Side-chain replacements in a nanobody designed against SecB

The target is the protein-export chaperone SecB from Lactobacillaceae.

Target sequence: MTVLNFEGYRVTNMSYTQNDNFKKPQENLSFNPKFGVRLVTDDVNKAKVILTFASENELPFNVKVTLEGNFKYNASEDEINFGFEKLLRKNATAILFPYLRAIVSQLTTMGNEYQPLLIPAMNIGALLEKKEENNENSETK

Starting nanobody, numbered sequentially along the chain: QVQLQESGGGLVQAGGSLRLSCAASGSIDDVLAATWYRQAPGKQREWVATMILESPLYYASSVEGRFTLSRDNAKNTVYLQMNSLKPEDTAVYYCNLKDLDGRYWGQGTQVTVSS

Predicted complex (target, then binder):
Amino acid sequence: MTVLNFEGYRVTNMSYTQNDNFKKPQENLSFNPKFGVRLVTDDVNKAKVILTFASENELPFNVKVTLEGNFKYNASEDEINFGFEKLLRKNATAILFPYLRAIVSQLTTMGNEYQPLLIPAMNIGALLEKKEENNENSETK
Amino acid sequence: QVQLQESGGGLVQAGGSLRLSCAASGSIDDVLAATWYRQAPGKQREWVATMILESPLYYASSVEGRFTLSRDNAKNTVYLQMNSLKPEDTAVYYCNLKDLDGRYWGQGTQVTVSS
Repeated sequence: MTVLNFEGYRVTNMSYTQNDNFKKPQENLSFNPKFGVRLVTDDVNKAKVILTFASENELPFNVKVTLEGNFKYNASEDEINFGFEKLLRKNATAILFPYLRAIVSQLTTMGNEYQPLLIPAMNIGALLEKKEENNENSETK
Repeated sequence: QVQLQESGGGLVQAGGSLRLSCAASGSIDDVLAATWYRQAPGKQREWVATMILESPLYYASSVEGRFTLSRDNAKNTVYLQMNSLKPEDTAVYYCNLKDLDGRYWGQGTQVTVSS
């Protein structure tokens, strides 16, 4: 049985810039924010999970936030062999996502020109899984 | 199957208020953006307001300060609160929701503002 212990996070990138070329929407809205997750396992029973949010060229500002969460787990070698990375990524993302939401809100508030960008509570795991399926389909000719 | 239903339209006196709802039925992924449009008789459809994620970022200048967007995530519903209504706000109001897979339109709801 795997127990995942969250040991804290840090922000490794935080950027906010104006998008001088932005034009208000007229007909159809185009908004395709990028969410990313990456797993790094350097030590036995420890993992870093990197969660990224980015929005560029679709809003009056460009924003990017990258979090690094630190996790400790205890799993048998048999558990590690099957689905462990997918489970770790899913659970760690769920733990980090509220922090990502708060930081994006705070960062975009500091711009003091537009209402802050508020990421809703959502099933981020399903969103990321769906994007992975789309990438696999587009790469198969 | 995803279907959108607008509601809350009707007849109202100038200076009055209405609250429009745009609700998705069935299973839909998280809404990334919501936009309200309106179309008066004999005119082209015009943009009214846009919400990105939960942020009501943009309003047409003709409605700014009078109209307010909001969202209820538990119901996958977006609202347009319309205050200080004027006869020129008379139109059919349409909602457009966008998720990761596509964009969806409702059938519209009539708003009539009498002077």

All structures and binding effects described here are computed predictions rather than measurements.

The first variant, D29R/L32P, seems to diminish predicted affinity greatly. In the starting design, Asp29 of the binder's CDR1 forms a salt bridge with target Lys130, while binder Leu32 only grazes target Phe31 and Pro33. The variant cannot be placed reliably on the target, so its contacts are unknown. Arginine could repel the lysine and proline could distort the loop, but their effects cannot be separated. The starting design remains the current lead.

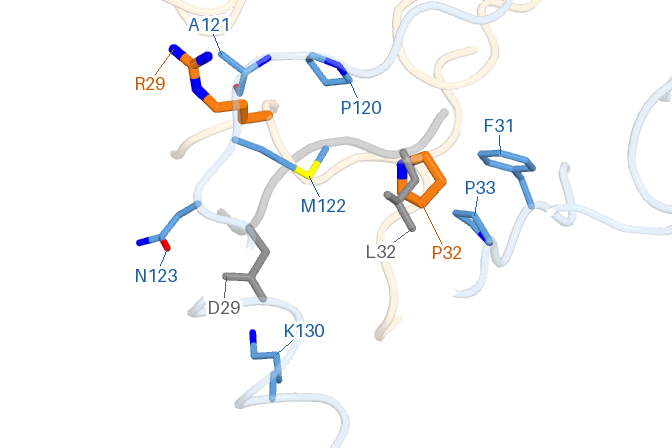
D29R/L32P is laid onto the earlier pose near target Phe31, Pro33 and Lys130, with old side chains gray, new ones orange and target residues blue. These views use one predicted model apiece and draw its polar contacts as dashes; only those that persist from model to model count as bonds in the text.

Given E54R/R103D, the model would expect binding that is essentially unaltered. Glu54 in CDR2 makes a backbone hydrogen bond with target Leu118 and rests against that residue and Pro120; arginine keeps only the Pro120 contact. In CDR3, Arg103 lies against target Asn28 and bonds to the backbone of Leu29, whereas aspartate finds no lasting partner. A new backbone bond between binder Leu57 and target Gln115 may offset some losses. The pair is not kept.

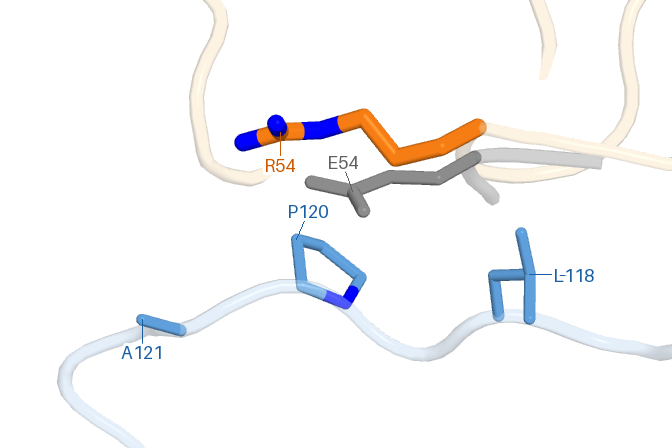
E54R is shown with target Leu118, Pro120 and Ala121.

Should L100D be adopted, the target is predicted to be held about equally tightly. This CDR3 replacement exchanges a hydrophobic contact with target Leu127 for a salt bridge with Lys130 on the same helix. The two interactions are apparently of similar worth, and the current lead stands.

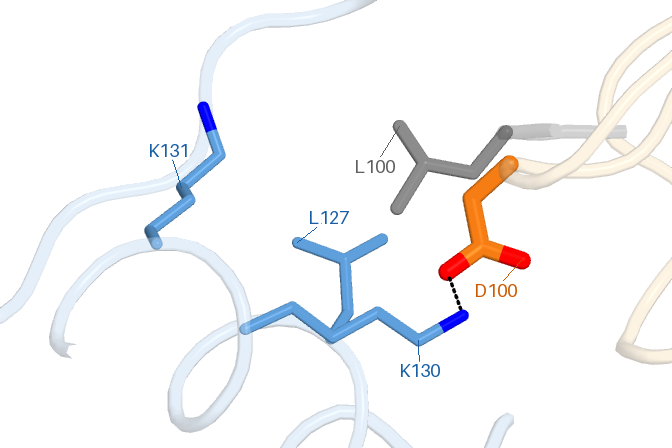
L100D is shown with target Leu127, Lys130 and Lys131.

D30T/L32G seems to diminish affinity in the model. Binder Asp30 lies against target Met122, and threonine meets Pro120 instead. Glycine at position 32 retains only a faint contact with target Phe31. Elsewhere, binder Ala33 parts from target Leu29, and binder Tyr58 from target Pro25. Exchanging leucine for flexible glycine may loosen CDR1, although the threonine could also contribute. The variant is discarded.

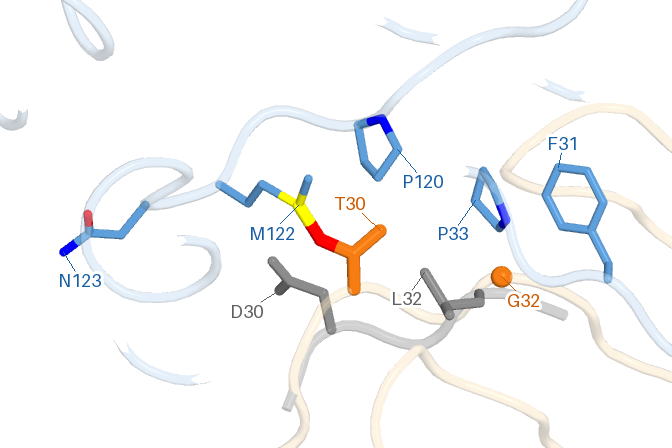
D30T/L32G is shown with target Phe31, Pro33, Pro120 and Met122.

With K98H, the model would expect binding that is much the same. Lys98 in CDR3 donates a hydrogen bond to target Asn32, while the shorter histidine sits against Ser30 and bonds to the backbone of Phe31. One polar attachment to this target loop seems to substitute for another, and lysine is retained.

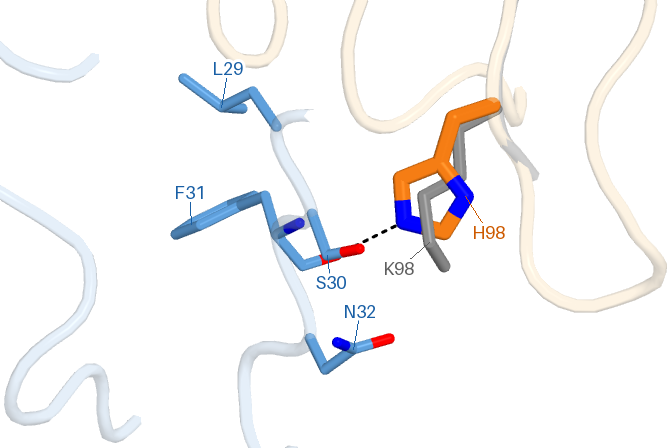
K98H is shown with target Ser30, Phe31 and Asn32.

Should D101F be adopted, the target will be held about as tightly as before, according to the prediction. The salt bridge from Asp101 in CDR3 to target Lys130 disappears, and the ring lies against target Lys130, Lys131 and Asn134. Lysine has a long aliphatic stem, so nonpolar contact may compensate for the lost charge pair. The current lead is unchanged.

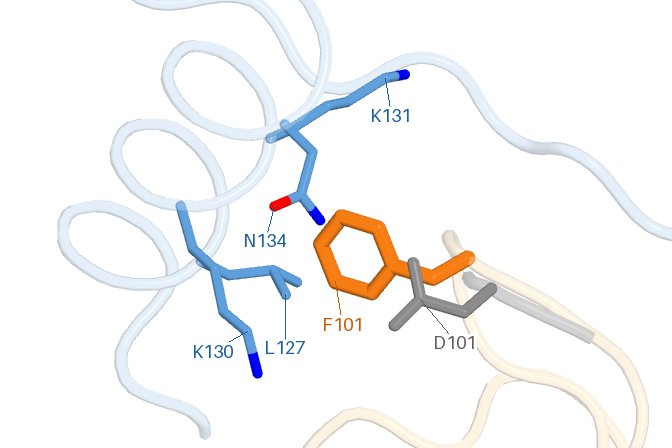
D101F is shown with target Lys130, Lys131 and Asn134.

L32S/R103K seems to lower predicted affinity. No dependable pose emerges, so it is unclear whether lysine preserves the contacts of binder Arg103 with target Asn28 and Leu29. Every variant that removes binder Leu32 has fared worse, even though that residue scarcely reaches the target. It may support the shape of CDR1, but it is never replaced alone. This pair is also dropped.

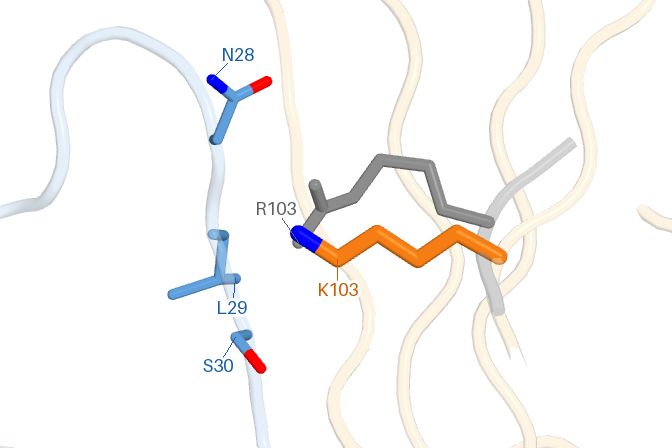
R103K is shown with target Asn28, Leu29 and Ser30.

Given L100F, the model would expect binding that is improved. Leucine at this CDR3 position reaches target Leu127, and phenylalanine keeps that contact while extending to target Phe35. Binder Leu32 also settles against target Phe31, though binder Ala33 eases away from target Leu29. The larger ring probably covers a hydrophobic patch between helix and strand more fully, a gain that the aspartate tried here did not offer. This variant becomes the current lead.

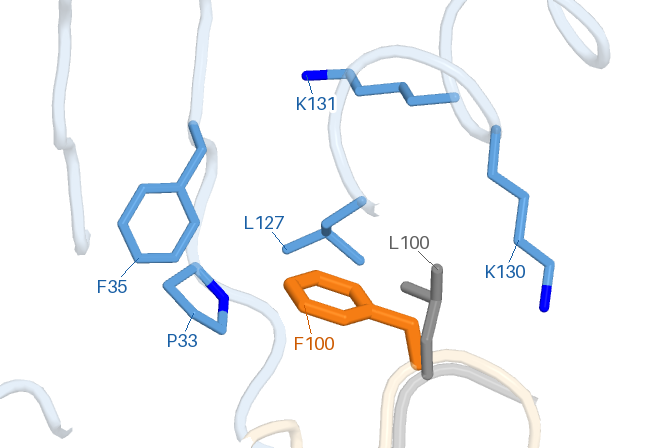
L100F is shown with target Pro33, Phe35 and Leu127.

Should Y59F be adopted, the computed hold on the target will be about equally tight. Tyr59 in CDR2 only brushes target Lys24, and phenylalanine makes no persistent contact. The hydroxyl appears to contribute little at this edge of the interface, and the replacement is not taken up.

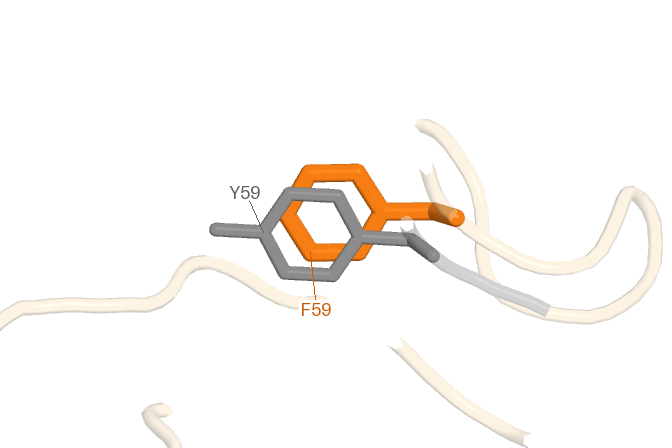
Y59F is shown with no target residue near enough to be drawn.

A33R/L57K seems to enhance predicted affinity greatly. Ala33 in CDR1 is barely within reach of target Leu29, whereas the long arginine forms a hydrogen bond with its backbone. In CDR2, Leu57 rests against target Gln115, and lysine engages that residue through a backbone hydrogen bond. Binder Asp29 also regains its salt bridge with target Lys130, and binder Asp30 contacts target Met122 and bonds to the backbone of Asn123. Some contacts lapse, including that of binder Ile52 with target Leu117. Firmer anchoring of both loops may explain the gain, but neither replacement can be credited alone. Both enter the current lead.

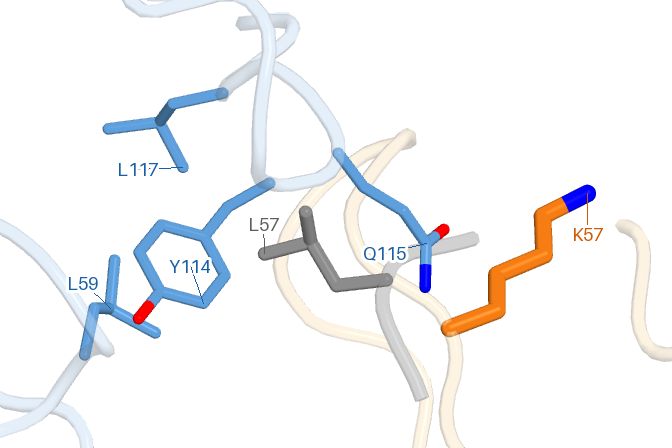
L57K is shown with target Leu59, Tyr114, Gln115 and Leu117.

With P56L, the model would expect binding that is severely diminished. Pro56 in CDR2 sits against target Gln115 and Leu117, and leucine keeps both while adding Leu59 and Phe61. Meanwhile, binder Asp29, Asp30 and Tyr37 lose contacts with target Lys130, Met122 and Glu27, respectively. Proline restricts backbone rotation and may hold CDR2 in a shape suited to the target, a role that extra hydrophobic contact would not replace. The proline stays.

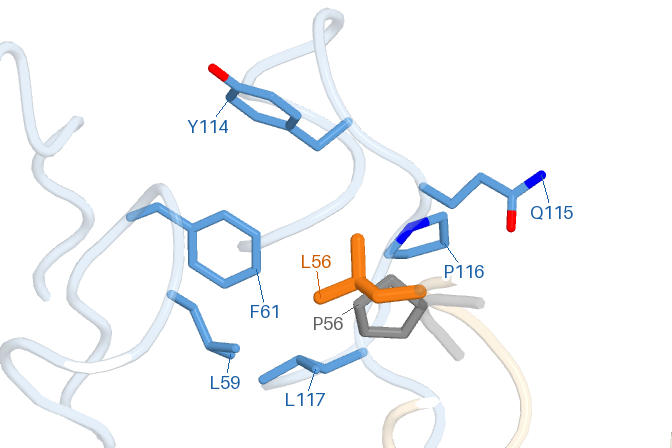
P56L is shown with target Leu59, Phe61, Gln115 and Leu117.

Should D30S be adopted, the target is expected to be held about as firmly. Serine gives up the contact of binder Asp30 with target Met122 and its bond to the Asn123 backbone, and merely skims Leu127. These CDR1 contacts therefore appear dispensable. With nothing gained, aspartate is kept.

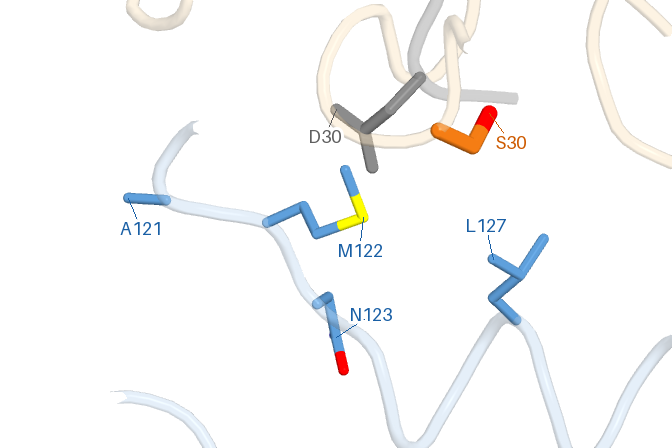
D30S is shown with target Met122, Asn123 and Leu127.

I52F/S55T seems to diminish modelled affinity sharply. Ile52 in CDR2 nestles among target Leu29, Phe31 and Leu59, and phenylalanine loses Leu29. Threonine reproduces the hydrogen bonds of binder Ser55 to the backbone of target Pro116 and Leu118. Binder Arg33 and Tyr37 gain bonds to target Asn28, while binder Asp29 and Asp30 lose their partners. The ring or the added methyl group may fit poorly, but the contacts do not identify a cause. The pair is rejected.

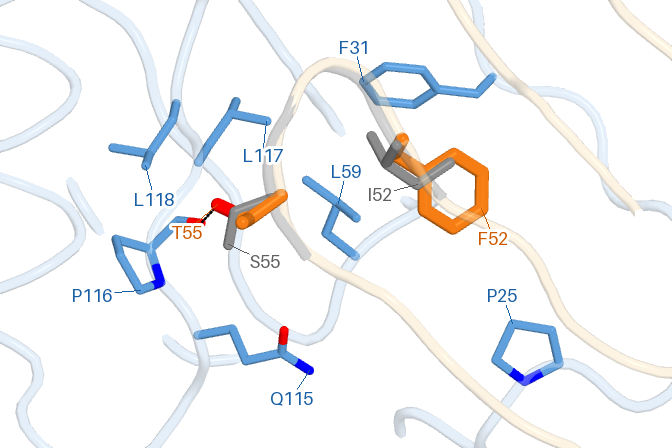
I52F/S55T is shown with target Phe31, Leu59, Pro116 and Leu118.

Given I52Y/K98T, the model would expect binding that is largely unaltered. Tyrosine at binder position 52 releases target Leu59 but keeps Leu29 and Phe31, and adds hydrogen bonds to Asn28 and the Leu29 backbone. Threonine forfeits the bonds that binder Lys98 makes to target Asn32 and the Phe31 backbone. Gains and losses may cancel, and an aromatic ring is evidently tolerable at position 52 in this combination. The current lead is retained.

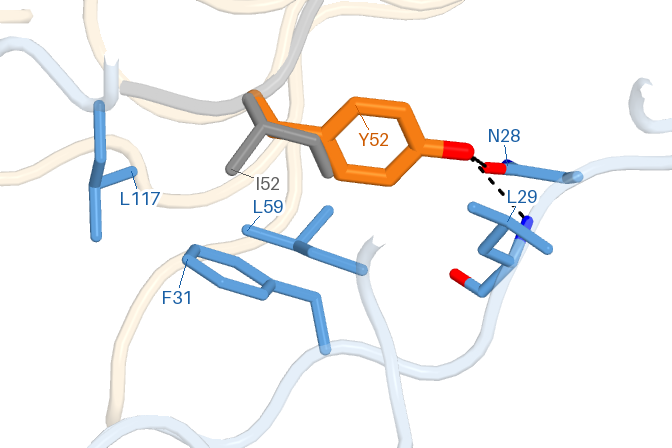
I52Y is shown with target Asn28, Leu29, Phe31 and Leu59.

Should E54L/R103D be adopted, the target is predicted to be held more tightly. Leucine preserves the backbone bond of binder Glu54 to target Leu118 and its contacts with Leu118 and Pro120, while setting a nonpolar side chain against these nonpolar residues. Binder Arg103 has no stable partner in the current lead, and neither does aspartate. Binder Arg33 and Thr35 gain contacts with target Asn28. Binder Asp29, Asp30 and Tyr37 lose the same contacts as with P56L, so those losses alone do not account for that earlier decline. R103D gave no benefit alongside E54R, which points toward the leucine, but that comparison involves an older lead and does not isolate it. Both replacements are carried forward.

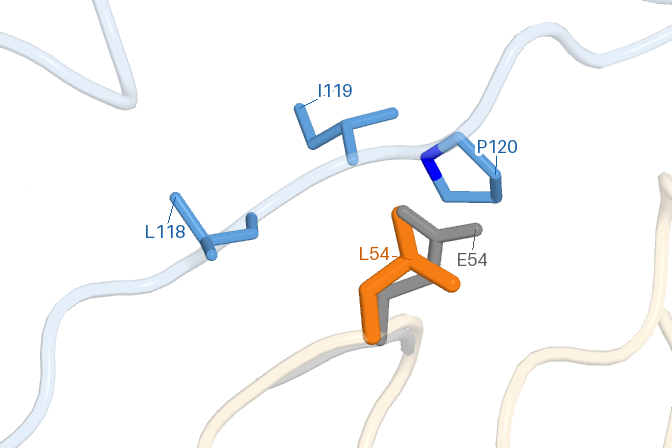
E54L is shown with target Leu118, Ile119 and Pro120.

D29I/D30N seems to leave predicted affinity intact. Binder Asp29 now only grazes target Pro120, Ala121 and Met122, and isoleucine makes no regular contact. Asparagine preserves the bond from binder position 30 to the backbone of target Asn123 and also lies against Met122 and Asn123. Neither negative charge appears necessary, and the current lead stands.

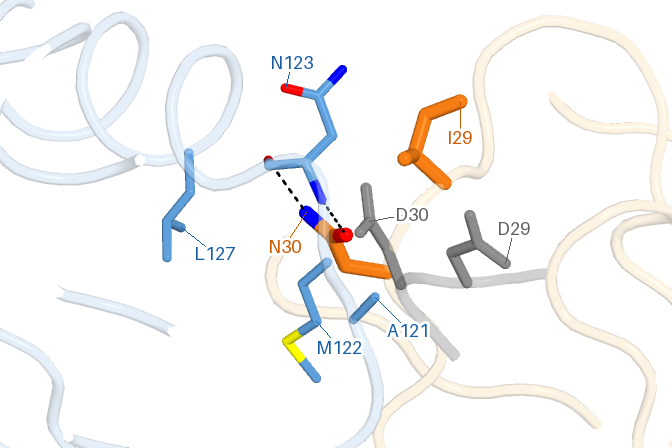
D29I/D30N is shown with target Ala121, Met122 and Asn123.

The best design overall carries A33R/E54L/L57K/L100F/R103D. Its modelled interface is confident, and it is predicted to bind far better than the starting nanobody.

Final sequence: QVQLQESGGGLVQAGGSLRLSCAASGSIDDVLRATWYRQAPGKQREWVATMILLSPKYYASSVEGRFTLSRDNAKNTVYLQMNSLKPEDTAVYYCNLKDFDGDYWGQGTQVTVSS

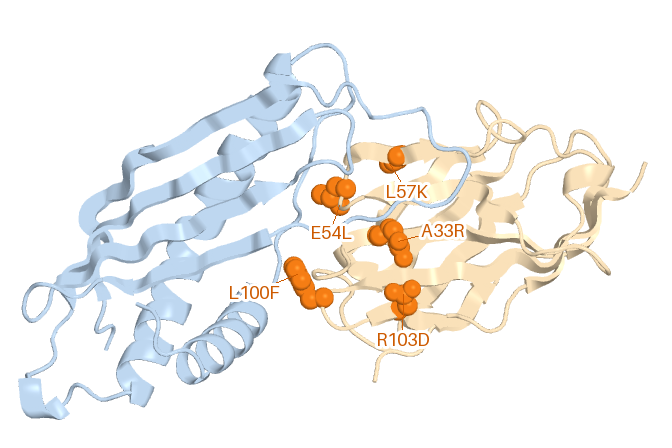
The whole final complex is shown with the target pale blue, the binder pale orange and side chains that differ from the start as orange spheres.

The predictions favor a binder that combines backbone hydrogen bonds with well-placed hydrophobic side chains. Along the target loop from Gln115 to Pro120, binder positions 54, 55 and 57 supply the bonds, with nonpolar leucines at 53 and 54, serine at 55 and proline at 56. Binder Ile52 and Leu53 meet target Phe31. In CDR3, an aromatic ring at position 100 spans target Phe35 and Leu127 and gives the only gain traceable to a single replacement. Around target Asn28 and Leu29, the favored arrangement is a long hydrogen-bond donor at binder position 33, introduced together with Lys57 and supported by polar groups on Thr35, Tyr37 and Thr50. Binder Trp47 and Tyr58 add aromatic cover near target Pro25.

Binder positions 30, 59, 98 and 101 tolerate some substitution, and salt bridges to target Lys130 seem optional. The predictions argue against exchanging binder Pro56 for leucine, against combining Phe52 with Thr55 and, with the caution owed to paired replacements, against putting proline, glycine or serine in place of Leu32.